Scientist: The target is mitochondrial acyl carrier protein 1 from Arabidopsis thaliana: SSHDDHLSREAVVDRVLDVVKSFPKVDPSKVTPEVHFQNDLGLDSLDTVEIVMAIEEEFKLEIPDKEADKIDSCSLAIEYVYNHPMSS

The starting binder is a nanobody: QVQLVESGGGLVQAGGSLRLSCAASGFTSSITFMNWFRRAPGKEREFVAAIFIKSDILFYTDSVQGRFTISRDHAKNTVSLQMNSLRPEDTAVYYCAATVTDGDSRNEYWGQGTRVTVSA

Computed backbone of the complex, before any changes:
Amino acid sequence: SSHDDHLSREAVVDRVLDVVKSFPKVDPSKVTPEVHFQNDLGLDSLDTVEIVMAIEEEFKLEIPDKEADKIDSCSLAIEYVYNHPMSS
Amino acid sequence: QVQLVESGGGLVQAGGSLRLSCAASGFTSSITFMNWFRRAPGKEREFVAAIFIKSDILFYTDSVQGRFTISRDHAKNTVSLQMNSLRPEDTAVYYCAATVTDGDSRNEYWGQGTRVTVSA
Repeated sequence: SSHDDHLSREAVVDRVLDVVKSFPKVDPSKVTPEVHFQNDLGLDSLDTVEIVMAIEEEFKLEIPDKEADKIDSCSLAIEYVYNHPMSS
Repeated sequence: QVQLVESGGGLVQAGGSLRLSCAASGFTSSITFMNWFRRAPGKEREFVAAIFIKSDILFYTDSVQGRFTISRDHAKNTVSLQMNSLRPEDTAVYYCAATVTDGDSRNEYWGQGTRVTVSA
């Protein structure tokens, strides 16, 4: 098929969830598009930063290190990626 | 009726500062990103800075990092770009843009632009 000029929201959701599910401490069965990293998955602050960095690499986006802890849920990660002016 | 209006452009000497503002009105859906782009004479429009509204995450292109600061006024639904240590290479028309999500639809809205000229 032809190349898309932008990511669909569904594709972003699927890829974000896949990144989160692949994290060693994460129970994949608890991962939903709304899941909160610390509250729902029992992750600590370092785990949250590591997941955000993995999302950054998946989508080839830059998230400043000091801002990474502001993305504390799948829903925020999805919205950030989907609406980012540089996302692909 | 959706509208983005830029202001604050002008002529400034190299090393000087300007503050651009972007006023957003008429939006019925949530703005997710407010962005600044610029177009230099004879060049393509390029990304400058963005703010992710939900979390105030700020992002800048490399050439303006440390010199430009994007910020927003929550009460007035405005976004500003403080431009310090201006260089002749910063000369461009600066455009405000908003990314708006309504359900599964993503749309971008653009202002008319404000001209910035930096003299040597």

How does it sit?

Colleague: Every structure and binding effect here is predicted by computer, not measured. Numbering runs sequentially along each chain. The binder's F33, in CDR1, lies against target Y80, N83, H84 and P85, where a helix gives way to a loop. In CDR2, F52 covers target L76, E79 and Y80, while I57 meets target E67, K70, I71 and Y80. From CDR3, D104 and R106 hydrogen-bond to target Y82.

Scientist: The first step mutates the binder with D56Y and T99N. D56 grazes target E67 and K70, and T99 rests on target N83. What happens?

Colleague: The ranking holds about steady, so the starting design stays. Y56 remains peripheral, and N99 hydrogen-bonds to the backbone of target N83, perhaps an even trade for threonine's packing.

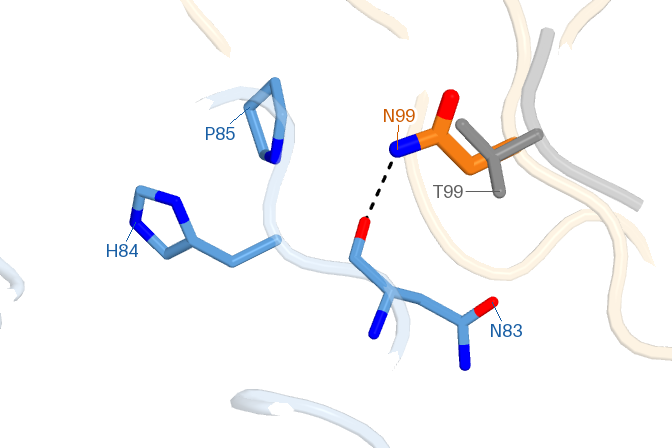
T99N beside target N83, H84 and P85, with the old side chain gray, the new one orange and target residues blue. Only one of the repeated predictions is pictured each time, with dashes for its possible hydrogen bonds; the text goes by what most predictions agree on, which may be fewer bonds.

Scientist: What about T32A with T101S? Both threonines hydrogen-bond to target N83.

Colleague: That ranks higher and becomes the best design so far. A32 still lies against target N83, and S101 only brushes it, so both bonds are gone. Smaller side chains may ease crowding there, though neither mutation can be credited alone.

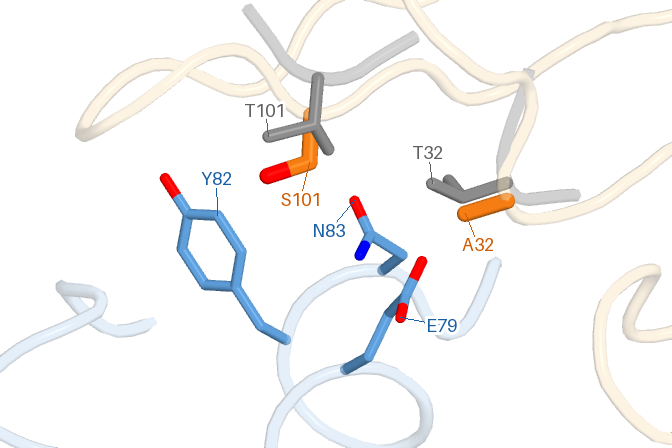
T32A and T101S with target E79, Y82 and N83.

Scientist: Next are K54L and L58T, in CDR2. K54 leans on target L76, and L58 skims target P64 and E67.

Colleague: The pair ranks slightly higher and is kept. L54 reaches target E79 as well as L76, while T58 stays marginal. Leucine plausibly suits the nonpolar target L76, but its effect isn't isolated.

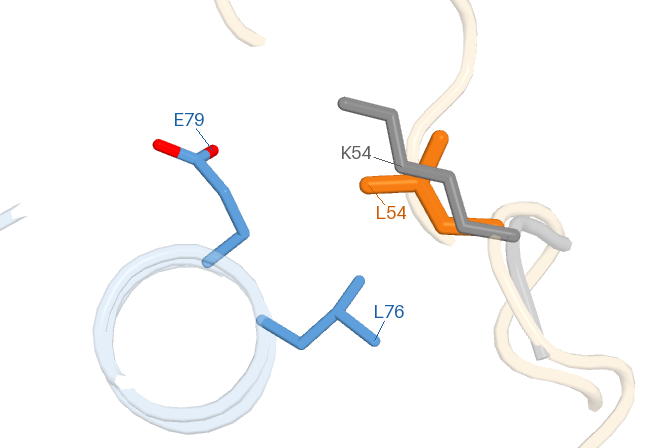
K54L with target L76 and E79.

Scientist: And D102R with S105T, in CDR3? D102 has no lasting contact, and S105 just reaches target Y82.

Colleague: They rank about level with the best design so far and are dropped. Neither new side chain engages the target further, which may be why even a charge reversal matters little.

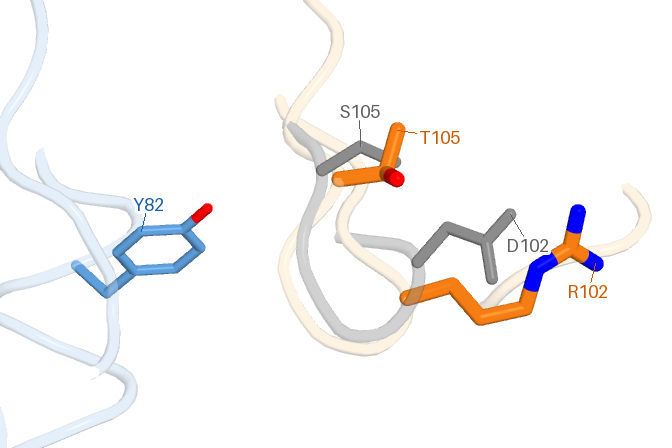
D102R and S105T with target Y82.

Scientist: How do S55G and S105E fare? The serines lightly touch target K70 and Y82, respectively.

Colleague: The design ranks lower, so neither is kept. Both light contacts persist, but binder R106 loses its packing against target N83 and a hydrogen bond to the backbone of target H84, despite gains at binder D56 and S101. Glycine might make CDR2 too flexible.

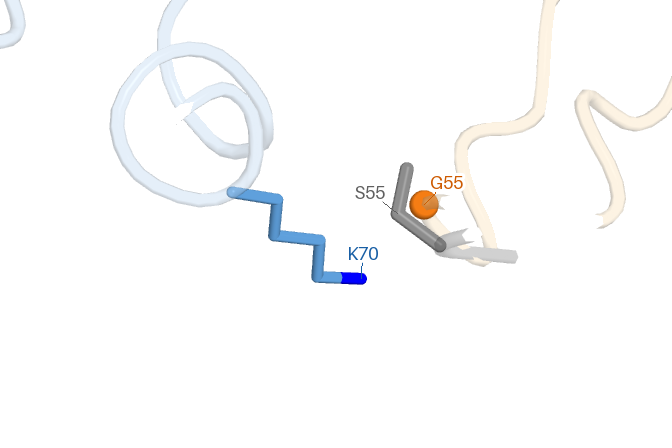
S55G near target K70.

Scientist: What if S105, at the fringe of target Y82, is mutated alone, as S105G?

Colleague: There is no real change in rank, and serine stays. G105 is equally peripheral, suggesting that this side chain contributes little. Binder S101 gains contacts with target Y82 and N83, to no evident benefit.

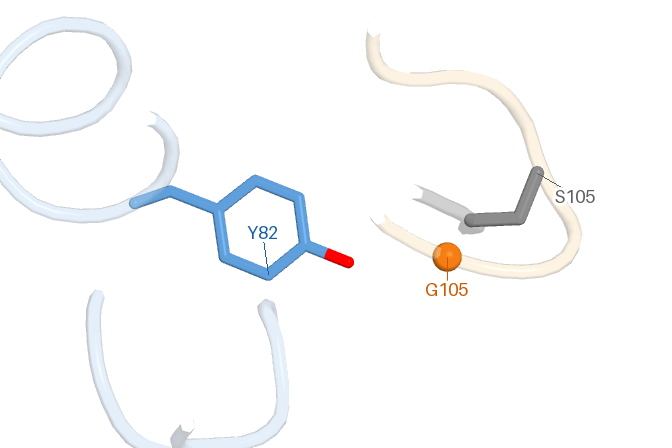
S105G near target Y82.

Scientist: Then F59T. In the best design so far, that ring lies across target P64, Y80, H84 and P85.

Colleague: It ranks about the same and isn't adopted. T59 only skims target E62, Y80 and H84. Binder A50 now settles against target P85, which may partly compensate for the missing ring.

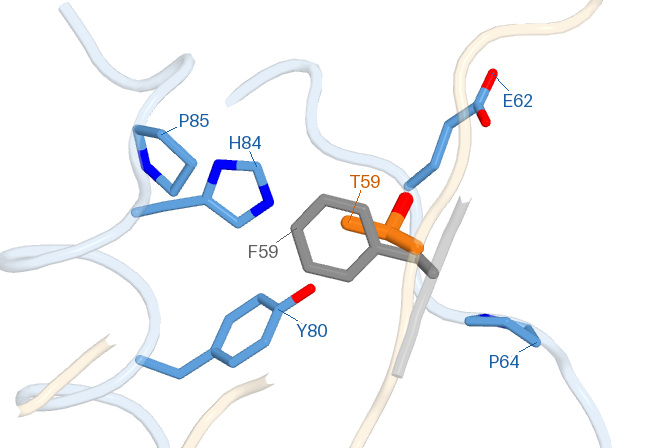
F59T with target E62, P64, Y80, H84 and P85.

Scientist: What of F33W and T58M? F33 sits against target Y80 and N83 through P85, while T58 grazes target P64 and E67.

Colleague: That ranks far lower and is discarded. The binder can't be placed reliably, so there are no new contacts to trust. Tryptophan may be too large for the site, although M58 could contribute.

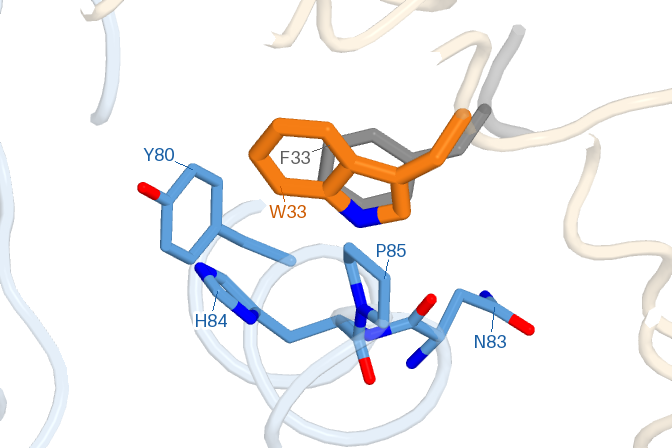
F33W with target Y80, N83, H84 and P85.

Scientist: Suppose the same ring changes by F33H, along with S55W at the edge of target K70?

Colleague: Again the rank is far lower, the pose is uncertain, and both are dropped. Histidine is more polar and may replace phenylalanine's packing poorly, but the bulky W55 is also a suspect.

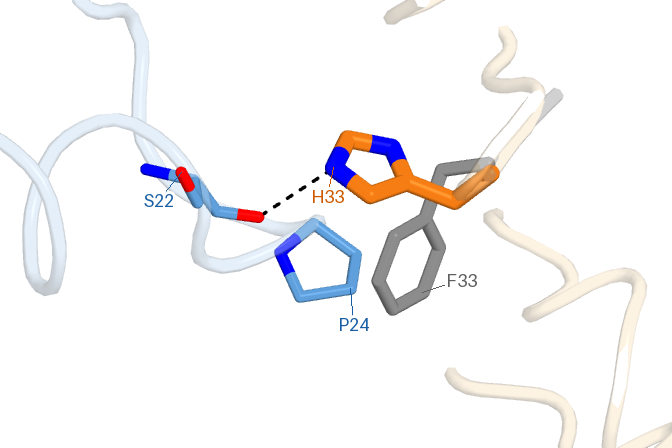
F33H with target S22 and P24, the earlier binder superposed on the new pose.

Scientist: Now S55A with S105E, at the serines that brush target K70 and Y82?

Colleague: Slightly higher in rank, and both carry forward. Their contacts stay light. Binder S101 hydrogen-bonds to target N83, but it also does so with S55G and S105E. Those two designs differ only at position 55, so alanine is favored over glycine, possibly because it restrains the loop.

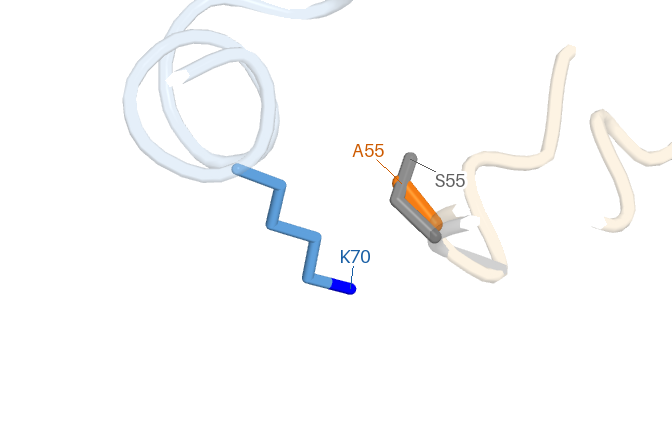
S55A near target K70.

Scientist: What do S30G and D102R do? Neither original residue keeps in touch with the target.

Colleague: They leave the ranking essentially unchanged and aren't retained. Their replacements make no steady contact either, which probably explains it.

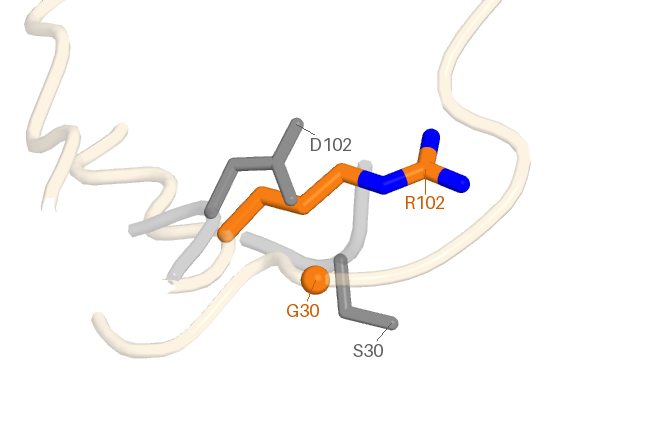
S30G and D102R on the binder.

Scientist: Consider V100A and S101T. V100 skims target N83, while S101 hydrogen-bonds to target E79 and N83 and rests on Y82.

Colleague: It's roughly a tie, so the best design so far stands. Of serine's contacts, T101 keeps only the bond to target N83, and A100 remains marginal. A new bond from binder R106 to target S87 may offset the losses.

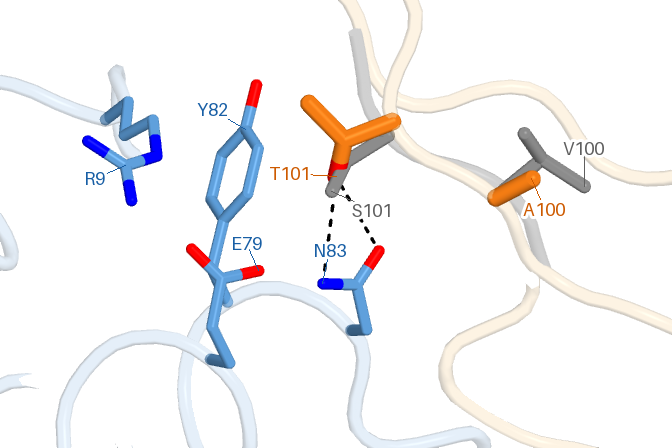
V100A and S101T with target R9, E79, Y82 and N83.

Scientist: And A55D with G103A? A55 just reaches target K70, and G103 just reaches target R9.

Colleague: This step ranks lower and is set aside. D55 presses against target K70, a seemingly good charge match, but A103 has no stable contact. Binder F59 loses target P64 and Y80, and binder D104 loses its backbone bond to target Y82. Either mutation might shift its loop unfavorably.

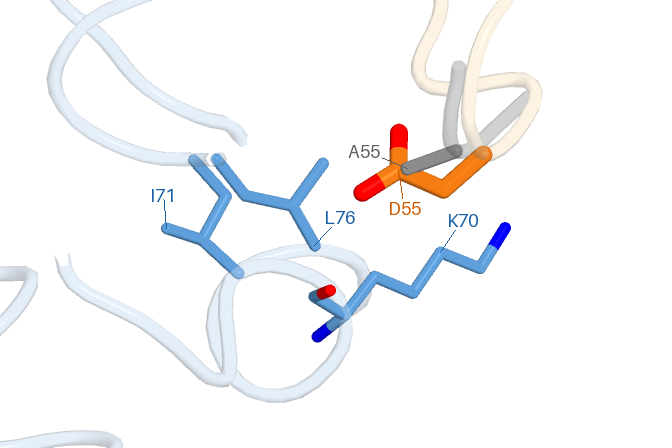
A55D with target K70, I71 and L76.

Scientist: How about I53L, at a CDR2 residue with no consistent target contact?

Colleague: Leucine ranks slightly higher and joins the best design so far. It has no consistent contact either, so the contacts don't explain the gain.

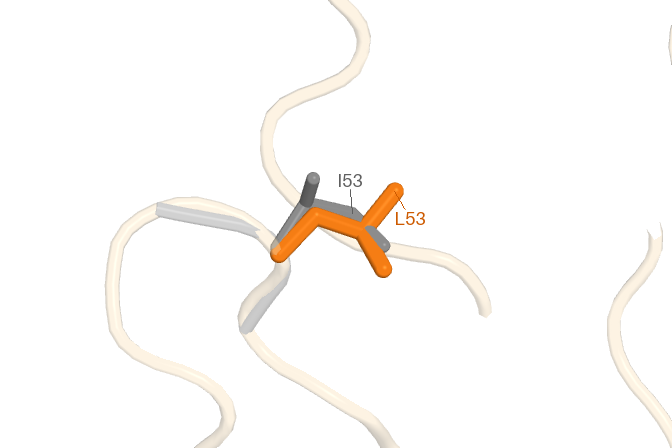
I53L on the binder.

Scientist: Take F33H with G103H. F33 covers the target patch from Y80 to P85, and G103 grazes target R9.

Colleague: The result ranks far lower, lacks a dependable pose, and is rejected. Every design that replaces F33 has now fared this way, which points to that ring, though a second mutation always accompanies it.

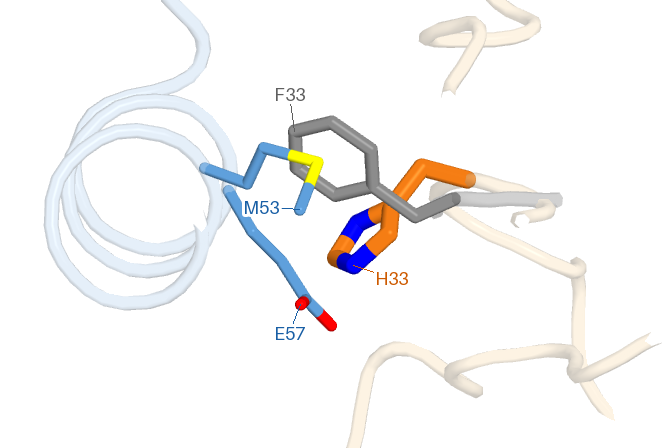
F33H with target M53 and E57, the earlier binder superposed on the new pose.

Scientist: What follows from A50L and R106V? A50 brushes target P85. R106 lies against target H6 and Y82 and hydrogen-bonds to the target backbone at Y82 and H84.

Colleague: A far lower rank, with no trustworthy placement, so both are dropped. Valine has neither arginine's reach nor its side-chain hydrogen-bond donors, a likely cost, but L50 may share the blame.

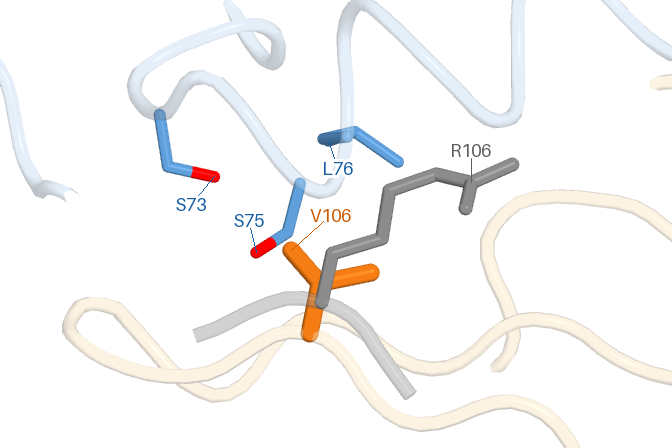
R106V with target S73, S75 and L76, the earlier binder superposed on the new pose.

Scientist: And N35M with A50Y? N35 rests on target P85, which A50 touches only lightly.

Colleague: The rank hardly moves, and neither is kept. M35 stays on target P85. Y50 hydrogen-bonds to target Y80 and H84 and also contacts P85 and M86, while binder F59 shifts from target Y80, H84 and P85 to E62 and M86. One ring seems to substitute for another, so position 50 can accept bulk, at least alongside M35.

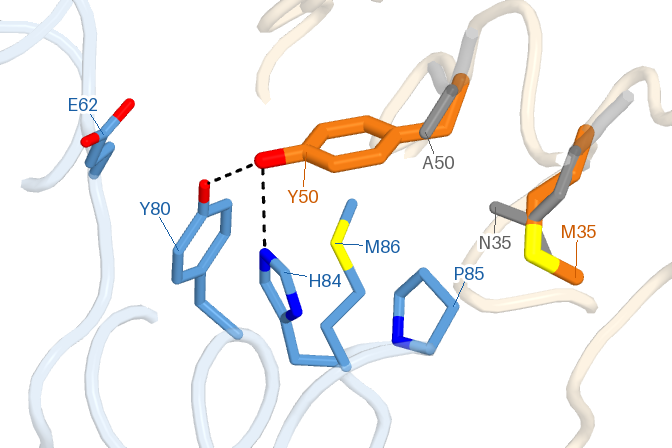
N35M and A50Y with target E62, Y80, H84, P85 and M86.

Scientist: Which design comes out best overall?

Colleague: The one carrying T32A, I53L, K54L, S55A, L58T, T101S and S105E: QVQLVESGGGLVQAGGSLRLSCAASGFTSSIAFMNWFRRAPGKEREFVAAIFLLADITFYTDSVQGRFTISRDHAKNTVSLQMNSLRPEDTAVYYCAATVSDGDERNEYWGQGTRVTVSA

It ranks far higher than the start, and its predicted interface is moderately confident.

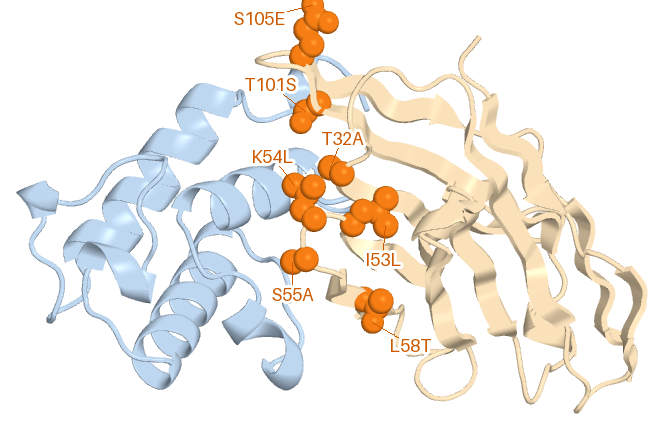
The final complex, with the target pale blue, the binder pale orange and side chains that differ from the start as orange spheres.

Scientist: So what does this target want from a binder?

Colleague: The predictions favor aromatic and nonpolar cover over target L76, Y80, H84 and P85. Binder F33 is central, with F52, L54 and I57 alongside and F47 on target M86. Binder F59 adds cover but appears replaceable. They also favor a long hydrogen-bond donor, R106, reaching the target backbone at Y82 and H84, the small pair A32 and S101 beside target N83, and alanine over glycine at binder position 55. Leucine has a slight, unexplained edge at 53.

They argue against tryptophan or histidine at binder position 33, R106V with A50L, and A55D with G103A, though all those warnings come from paired mutations. Extra hydrogen bonds or a tempting charge match don't by themselves improve predicted binding, especially when existing contacts are lost in exchange.